# A nanobody against a tubulin/FtsZ domain protein

Let's begin with a glutamate. It sits on a helix of our target, a tubulin/FtsZ GTPase domain-containing protein from Candidatus Thermoplasmatota, with more acidic residues nearby and a hydrophobic strand alongside. Every structure we will see is computed, and every effect on binding comes from how a prediction model rates the interface, with nothing measured.

Here is the target, possibly one domain of the full protein: MDVRVIGVGTLGRRMVVSLAKERKLKAQFVVVDDGDCDCCMTLTLDELKEAVPEILSADRVFILGALGGRTGTRAVEILIEHPAAASPRVEFYLVLPFAAESLRRRRAERLVARMKELGASVHLFDNEHLLRLNGHTTLRRAITIFPMRIQEAMYNFFRLSKETLEYEGFRLKDLDREIRLLEAVPAR

And here is the starting nanobody: QVQLVESGGGLVQAGGSLRLSCAASGSISGRYRMGWYRQAPGKQRELVAAILSSGSTRYADSVKGRFTISRDNAKNTVYLQMNSLKPGDTAVYYCNLLYFGGGILDEYWGQGTQVTVSS

This is the structural model for those sequences.
Amino acid sequence: MDVRVIGVGTLGRRMVVSLAKERKLKAQFVVVDDGDCDCCMTLTLDELKEAVPEILSADRVFILGALGGRTGTRAVEILIEHPAAASPRVEFYLVLPFAAESLRRRRAERLVARMKELGASVHLFDNEHLLRLNGHTTLRRAITIFPMRIQEAMYNFFRLSKETLEYEGFRLKDLDREIRLLEAVPAR
Amino acid sequence: QVQLVESGGGLVQAGGSLRLSCAASGSISGRYRMGWYRQAPGKQRELVAAILSSGSTRYADSVKGRFTISRDNAKNTVYLQMNSLKPGDTAVYYCNLLYFGGGILDEYWGQGTQVTVSS
């Protein structure tokens, strides 16, 4: 089974680099960003436009990133123009910006609405929910939670033990309290 | 299957020039990008220049105006003309080919060629 994991924008790149460096996942790793990656294939937005059919042709495709920024949002816009992006074999894992980032937030929400209209499989992680942790943790620690949850989802798909799962200096088990605090608050 | 053969590296004085070549051998029947990356000791590999399947070129900001990438499609060969070289250009330079066609997305790397710029 051919699996492709695509990181879009700065956060997507960070997540994909972390996954690829662990060398536990049998997948082709691709980054769409203006920066370079020393452990995986990197495409510009212009190159992505030419390669969308190939990018989306694997048996399973996972697209990871944050919306609201320039490159990550534009990459998702390019990908969803292709009909294959609506296939259930293609799954998007996307972090929404804080509501205080009003222009970025509105752009992200419009894109997500379009993706749902097209029937794309989208898993959303809303940074606004992190405000529920006010007074319980630091911002640096809080902003790793959703990237960690996305990496956990990748580990679950590959049936890997999460015991040593780590992202940017934090282990999944070290975020257990924060995750439980977020899960105790009903979804809105 | 594609093999990349680099040539043209070496030692050069600051202000001098070098021309790198990379020939792709093997069967290539799809679209591809070719380019050059470089890696200095203790640093991450970085893009230097690329020529896209469309023929469009891209350059790192640090080399714009000094380096020129070109391609000979008949020979499947890419060239990097490096002028006004600086000690900061010292690195191993890697040829890269990104292939996409027929549902395949693959990347190939050369062995690398050393460029050393002395003051």

Numbering runs sequentially along each chain, without an antibody scheme. Our glutamate is target Glu47, which pairs with binder Arg33 in CDR1. Farther along the helical surface, binder Arg31 pairs with target Glu54, while CDR3 covers the target's strand residues Met41 and Leu43. We compare each design with the best so far, the working design.

## Design 1: p.Ser53Arg

Binder Ser53, in CDR2, has no steady contact with the target. With arginine here, predicted binding is reduced, so we keep serine. The arginine finds no lasting partner either, despite the acidic surface, and the contacts leave the decline unexplained.

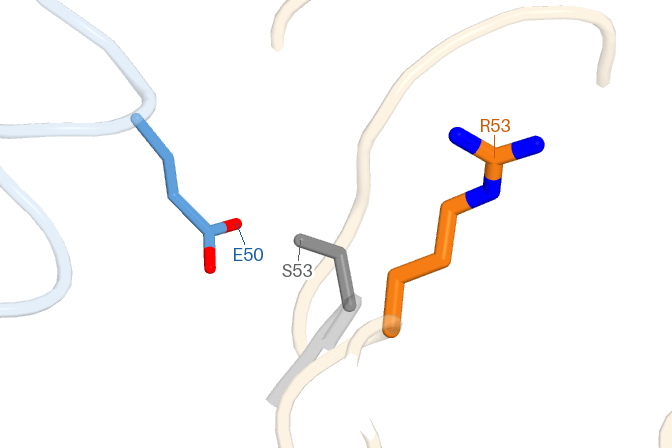
Here is p.Ser53Arg with target Glu50; close-ups show the old side chain in gray, the new in orange and target residues in blue. In every panel, a dashed line is a polar contact in that particular model; the text counts only contacts that most of the models share.

## Design 2: p.Arg58Tyr

Binder Arg58, also in CDR2, only grazes target Thr44. The tyrosine design underperforms badly in silico and is set aside. The model cannot place it confidently on the target. Perhaps positive charge matters near these acidic loops even without close contact.

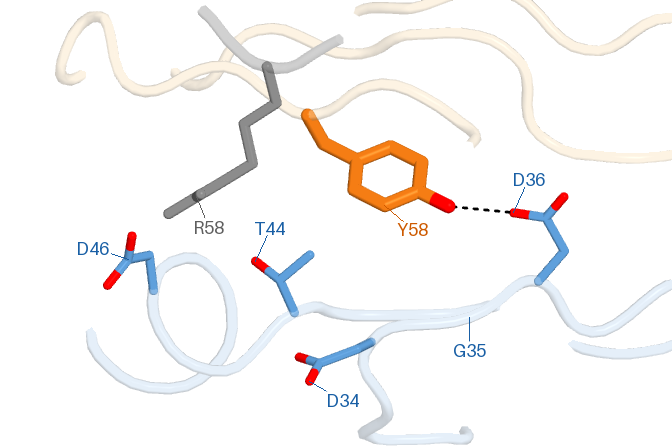
We see p.Arg58Tyr with target Asp34, Gly35, Asp36, Thr44 and Asp46.

## Design 3: p.Arg33Tyr and p.Gly101His

Binder Arg33 lies against target Glu47, forms a salt bridge with it and hydrogen-bonds to the Thr42 backbone. Gly101, in CDR3, brushes target Glu54. Predicted binding is sharply reduced, and we keep neither replacement. No reliable pose emerges. Tyrosine cannot form that salt bridge, although histidine may share the blame.

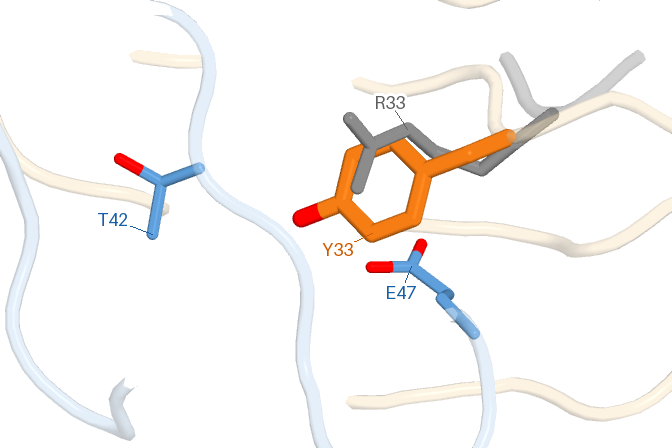
Overlaid on the earlier pose, p.Arg33Tyr appears with target Thr42 and Glu47.

## Design 4: p.Gly101Tyr and p.Glu107Gln

In CDR3, binder Gly101 skims target Glu54, and Glu107 rests on target Met41. This pair is predicted to bind more tightly, and it becomes our working design.

Tyr101 still only skims Glu54, and Gln107 touches Met41 lightly, so these contacts don't explain the gain. Removing a negative charge may help against an acidic target, but we cannot credit either replacement alone.

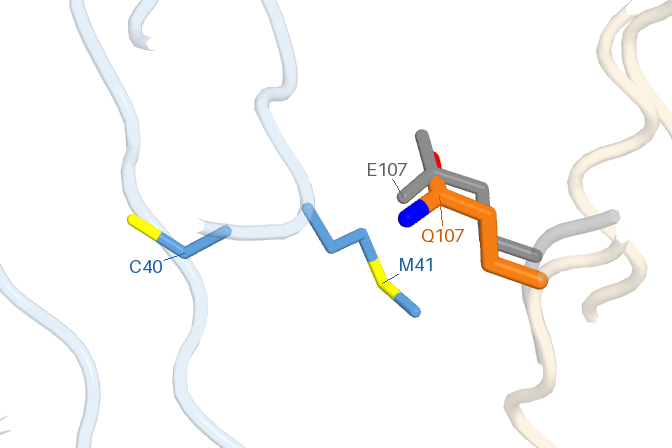
This view shows p.Glu107Gln with target Cys40 and Met41.

## Design 5: p.Arg58Tyr

In the updated working design, binder Arg58 leans on target Thr44 and forms a salt bridge with Glu47. Tyrosine again leaves predicted binding greatly reduced, so arginine stays. The complex has no dependable arrangement, plausibly because a neutral ring cannot match arginine's charged reach.

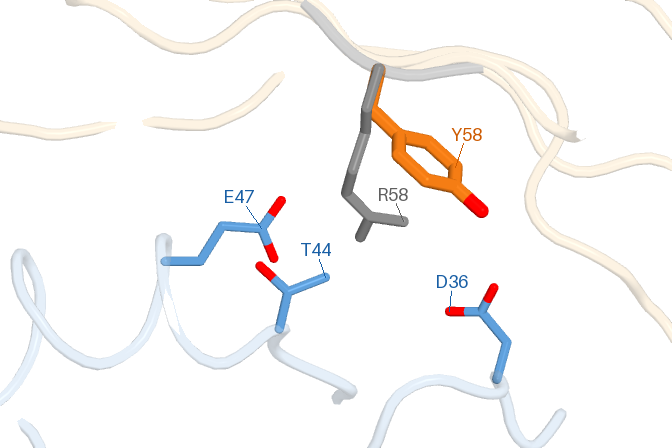
Laid onto the earlier pose, p.Arg58Tyr is shown with target Asp36, Thr44 and Glu47.

## Design 6: p.Phe100Leu

Binder Phe100, in CDR3, lies across the target's helical residues Glu50, Ala51 and Glu54. The leucine design is predicted to bind far more weakly and is dropped. Its placement is uncertain. Hydrophobicity alone seems insufficient: a flat ring probably covers alanine and the glutamates' carbon stems better than a branched chain does.

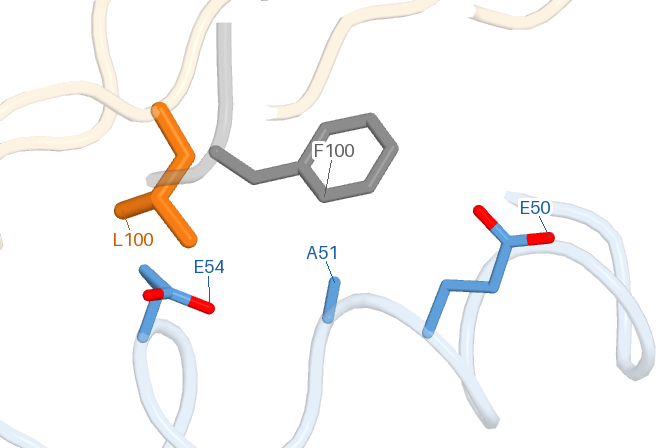
On the earlier pose, we see p.Phe100Leu with target Glu50, Ala51 and Glu54.

## Design 7: p.Phe100Tyr and p.Gly103Tyr

Binder Phe100 covers that helical patch, while the Gly103 backbone hydrogen-bonds to target Glu54 and Ser57. In silico, the pair underperforms by a wide margin, and we discard it. The model settles on no convincing complex. The hydroxyl at 100 might fit poorly, or bulk at 103 might disrupt the backbone's approach.

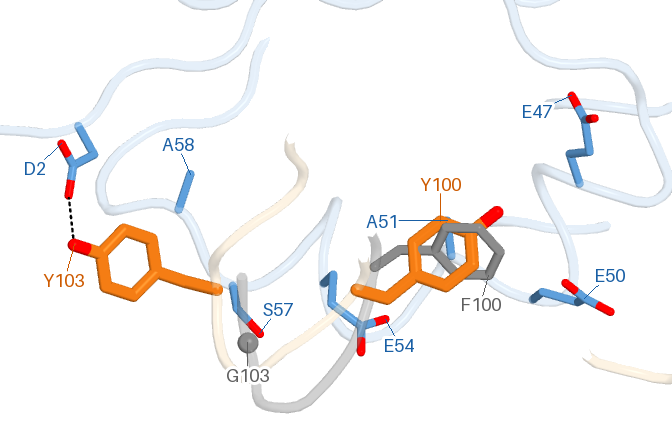
Here p.Phe100Tyr and p.Gly103Tyr appear with target Asp2, Glu47, Glu50, Ala51, Glu54, Ser57 and Ala58.

## Design 8: p.Leu52Tyr and p.Phe100Leu

Binder Leu52, in CDR2, sits against target Glu47, and Phe100 against Glu50, Ala51 and Glu54. Predicted binding is heavily reduced, so both originals remain. There is no trustworthy pose. Leu100 was costly by itself, so we learn only that Tyr52 does not rescue it.

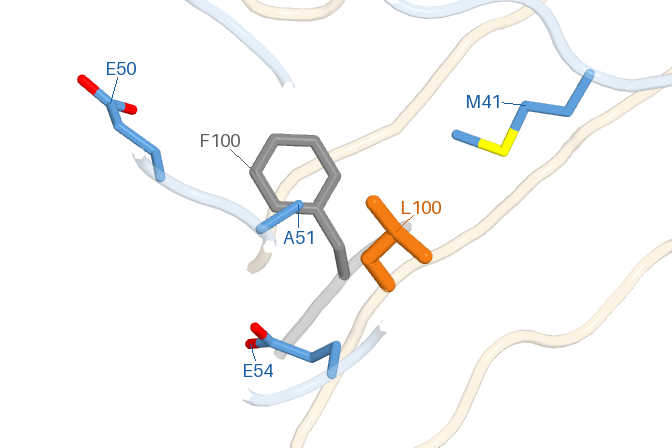
The close-up shows p.Phe100Leu with target Met41, Glu50, Ala51 and Glu54.

## Design 9: p.Leu52Gly and p.Arg58Lys

Binder Leu52 and Arg58 both meet target Glu47, through packing and a salt bridge respectively, and Arg58 also rests on Thr44. This design is predicted to bind much more weakly and goes no further.

Gly52 has no steady contact, and Lys58 hydrogen-bonds to the backbone of target Asp34 instead. The charge survives, but both positions let go of Glu47, which likely explains the loss.

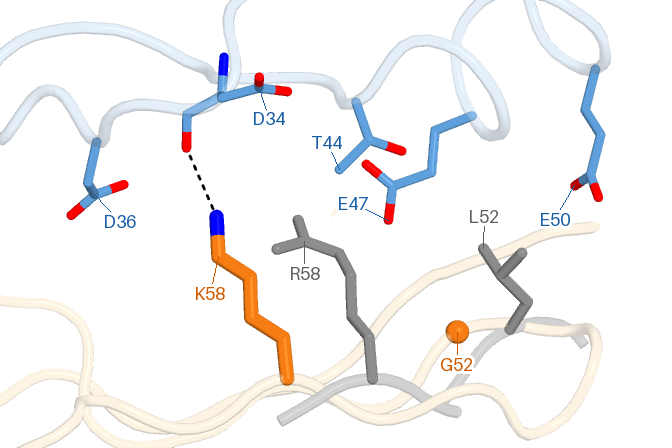
We see p.Arg58Lys and p.Leu52Gly with target Asp34, Asp36, Thr44, Glu47 and Glu50.

## Design 10: p.Arg58Tyr and p.Phe100Ile

Binder Arg58 engages target Thr44 and Glu47, while Phe100 covers the patch around Ala51. The combination strongly underperforms in silico, and we leave it behind. Its docking is unresolved. Tyr58 could account for that by itself, so isoleucine's effect remains unknown.

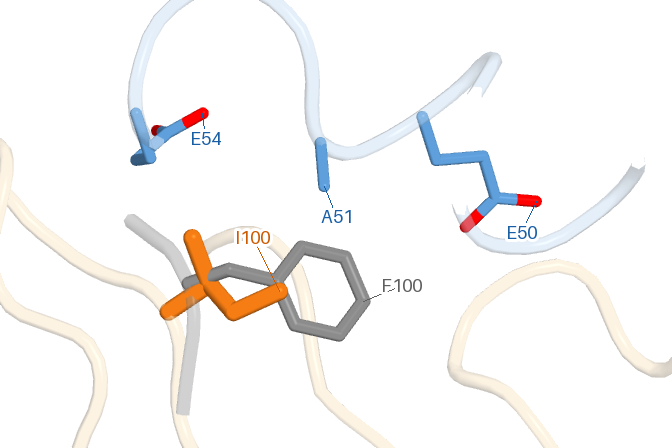
This is p.Phe100Ile with target Glu50, Ala51 and Glu54.

## Design 11: p.Arg33Gly and p.Ile104Lys

Binder Arg33 links target Glu47 and the Thr42 backbone, whereas Ile104, in CDR3, just reaches Glu54. Predicted binding is steeply reduced, and neither replacement is kept. No credible pose appears. Glycine removes the whole linking side chain, the likelier cause, though lysine is not tested separately.

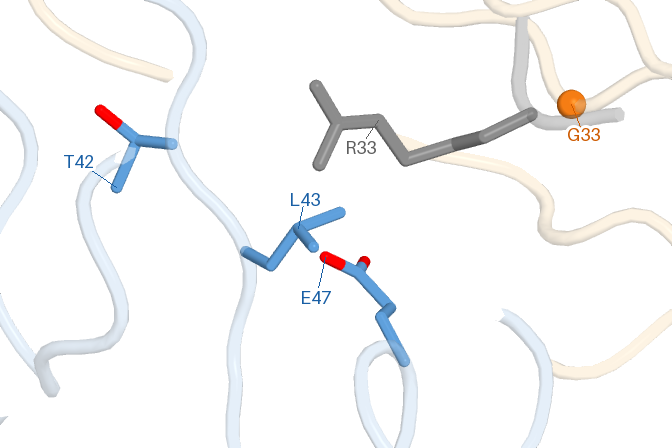
Superposed on the earlier pose, p.Arg33Gly appears with target Thr42, Leu43 and Glu47.

## Design 12: p.Arg33Lys

Now we change only binder Arg33, the partner of target Glu47 and Thr42, and preserve its charge. Lysine is predicted to bind far more weakly, so we retain arginine.

Lys33 keeps the packing and salt bridge with Glu47 but loses the hydrogen bond to the Thr42 backbone. Binder Leu52 shifts from target Glu47 to Glu50, and binder Gly103 loses its bond to Glu54. Arginine's branched guanidinium group probably holds helix and strand at once, positioning the binder in a way that charge alone cannot.

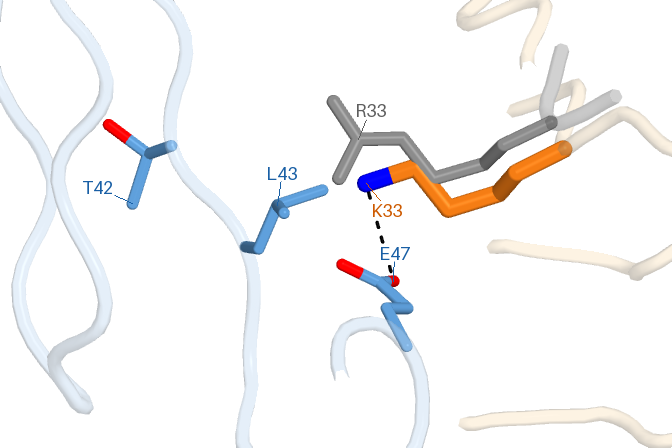
Here is p.Arg33Lys with target Thr42, Leu43 and Glu47.

## Design 13: p.Tyr101Lys and p.Gly103His

Binder Tyr101 grazes target Glu54, and the Gly103 backbone bonds to Glu54 and Ser57. This pair underperforms severely in silico and is rejected. The model cannot position it reliably. As in design 7, a side chain at 103 may hinder the backbone's approach, but neither design isolates that replacement.

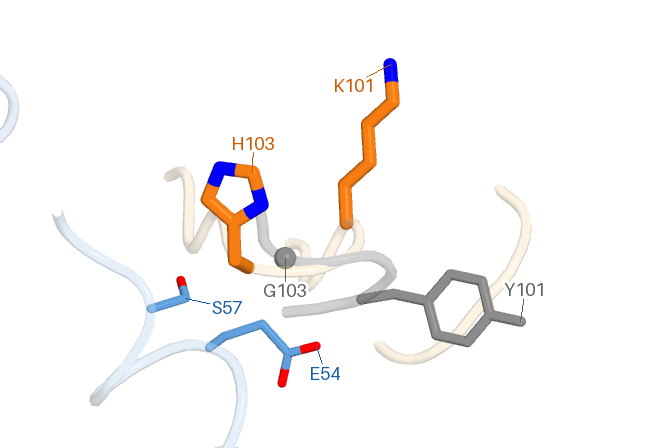
Set on the earlier pose, p.Gly103His and p.Tyr101Lys are drawn with target Glu54 and Ser57.

## Design 14: p.Arg58Ser and p.Phe100Tyr

Binder Arg58 contacts target Thr44 and Glu47, and Phe100 contacts Glu50, Ala51 and Glu54. With both replaced, predicted binding is greatly reduced, and the working design stands. The pose is again uncertain. Serine is too short and uncharged to stand in for arginine, so we cannot tell whether Tyr100 adds to the harm.

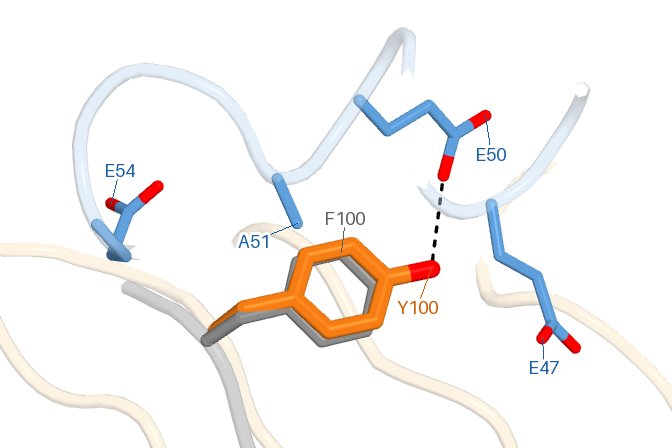
We see p.Phe100Tyr with target Glu47, Glu50, Ala51 and Glu54.

## Design 15: p.Leu98Ile

Binder Leu98, at the base of CDR3, nestles against target Met41 and Leu43. With its isomer, predicted binding is improved, and we carry isoleucine forward.

Ile98 keeps the same partners, while binder Ser54 in CDR2 gains a hydrogen bond to target Glu50. Branching closer to the backbone may seat the nanobody a little differently on this hydrophobic patch.

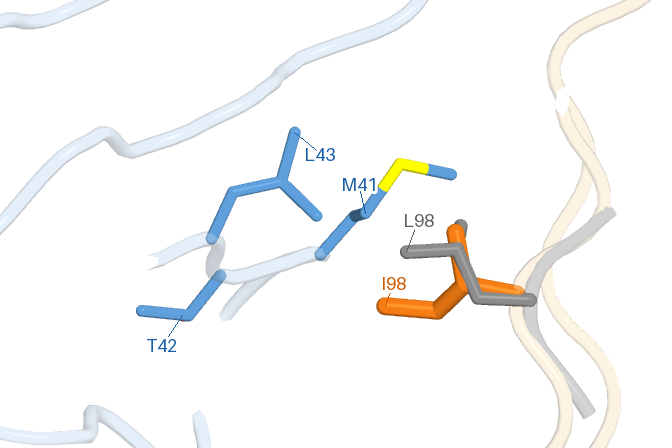
This view shows p.Leu98Ile with target Met41, Thr42 and Leu43.

## Design 16: p.Ser56Pro and p.Ile104Val

Binder Ser56, in CDR2, has no steady target contact, and Ile104 only brushes target Glu54. The pair outperforms the working design in silico and takes its place.

Pro56 likewise has no lasting partner, and Val104 still brushes Glu54, so the contacts offer no explanation. Proline might stiffen CDR2, but either replacement could be responsible.

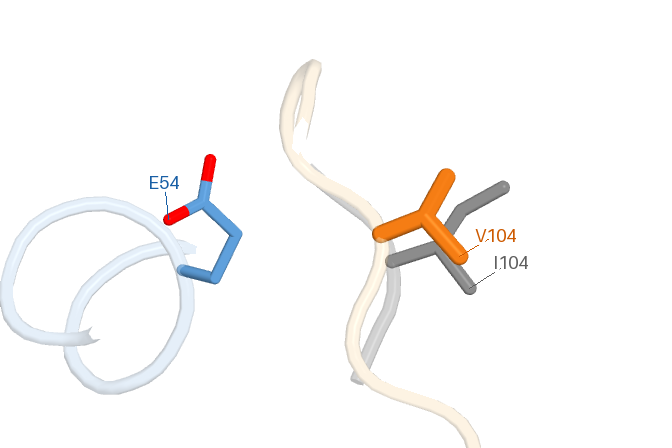
Here is p.Ile104Val with target Glu54.

## Design 17: p.Ile98Phe and p.Asp106Met

Binder Ile98 rests on target Met41 and Leu43, while Asp106, in CDR3, grazes Met41. This design is predicted to bind much more weakly, and we set it aside.

Both new residues keep the same partners. Elsewhere, though, binder Leu105 comes off Met41, and framework Arg45 loses a salt bridge with target Asp38. The larger ring may wedge the surfaces apart, although methionine could contribute.

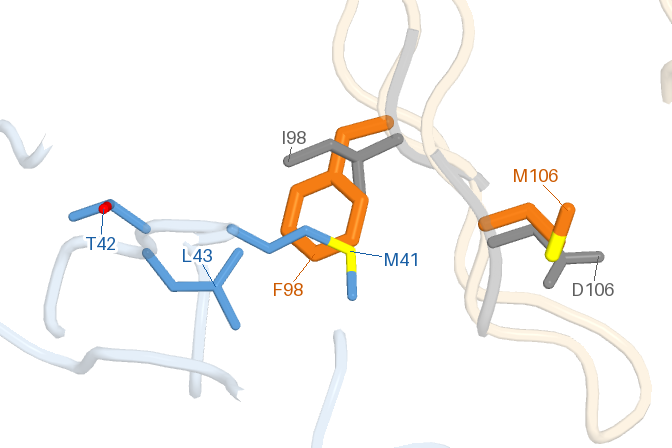
We see p.Ile98Phe and p.Asp106Met with target Met41, Thr42 and Leu43.

## Design 18: p.Asp106Thr

Binder Asp106, in light contact with target Met41, now changes alone. Predicted binding is essentially unchanged, so aspartate stays. Thr106 just touches target Gln28 and Met41. This position seems peripheral, and removing a negative charge evidently brings no automatic gain.

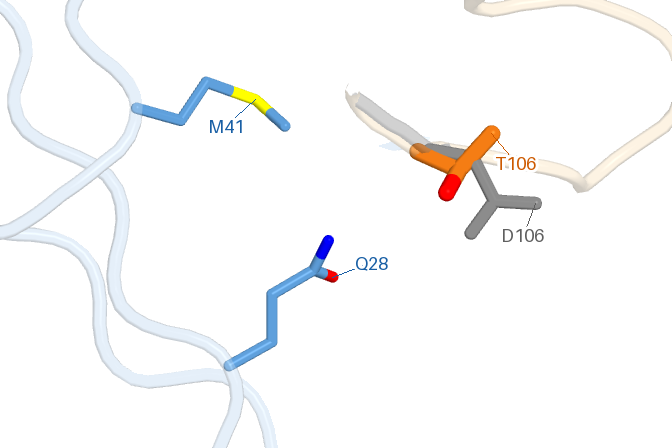
The close-up shows p.Asp106Thr with target Gln28 and Met41.

## What the target wants

Design 16 is the overall best, carrying p.Leu98Ile, p.Gly101Tyr, p.Ile104Val, p.Glu107Gln and p.Ser56Pro. Its interface is modelled confidently, and it is predicted to bind far more tightly than the starting nanobody.

Here is its sequence: QVQLVESGGGLVQAGGSLRLSCAASGSISGRYRMGWYRQAPGKQRELVAAILSSGPTRYADSVKGRFTISRDNAKNTVYLQMNSLKPGDTAVYYCNLIYFYGGVLDQYWGQGTQVTVSS

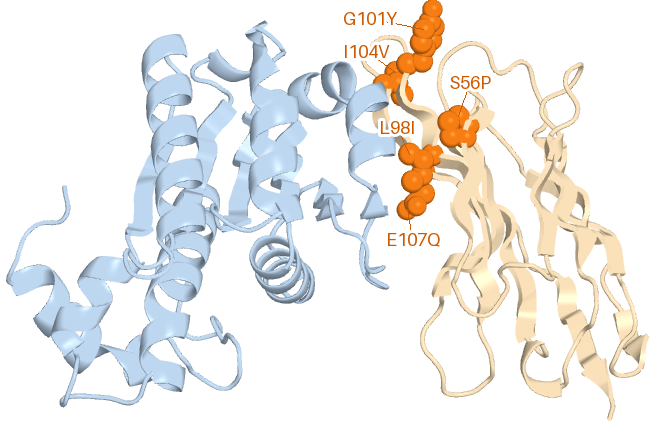
The whole final complex shows the target in pale blue, the binder in pale orange and the side chains that differ from the start as orange spheres.

So we return to target Glu47. The predictions favor meeting it with arginines at binder positions 33 and 58, with Leu52 packed alongside and Arg33 also holding the Thr42 backbone. Binder Arg31 and Arg45 pair with target Glu54 and Asp38, though neither is varied here.

For packing, the predictions favor phenylalanine at binder position 100, over target Glu50, Ala51 and Glu54, and isoleucine at 98, over Met41 and Leu43. Binder Leu105 extends that cover to target Arg4 and Gln28. Glycine at 103 appears well suited to bringing the binder's backbone up to target Glu54 and Ser57.

The predictions argue against lysine at 33, tyrosine at 58, leucine at 100 and an unpaired arginine at 53, and less conclusively against bulk at 98 or 103. They favor keeping the charged and aromatic anchors intact, refining the hydrophobic fit and exploring the lightly contacting loop positions around them.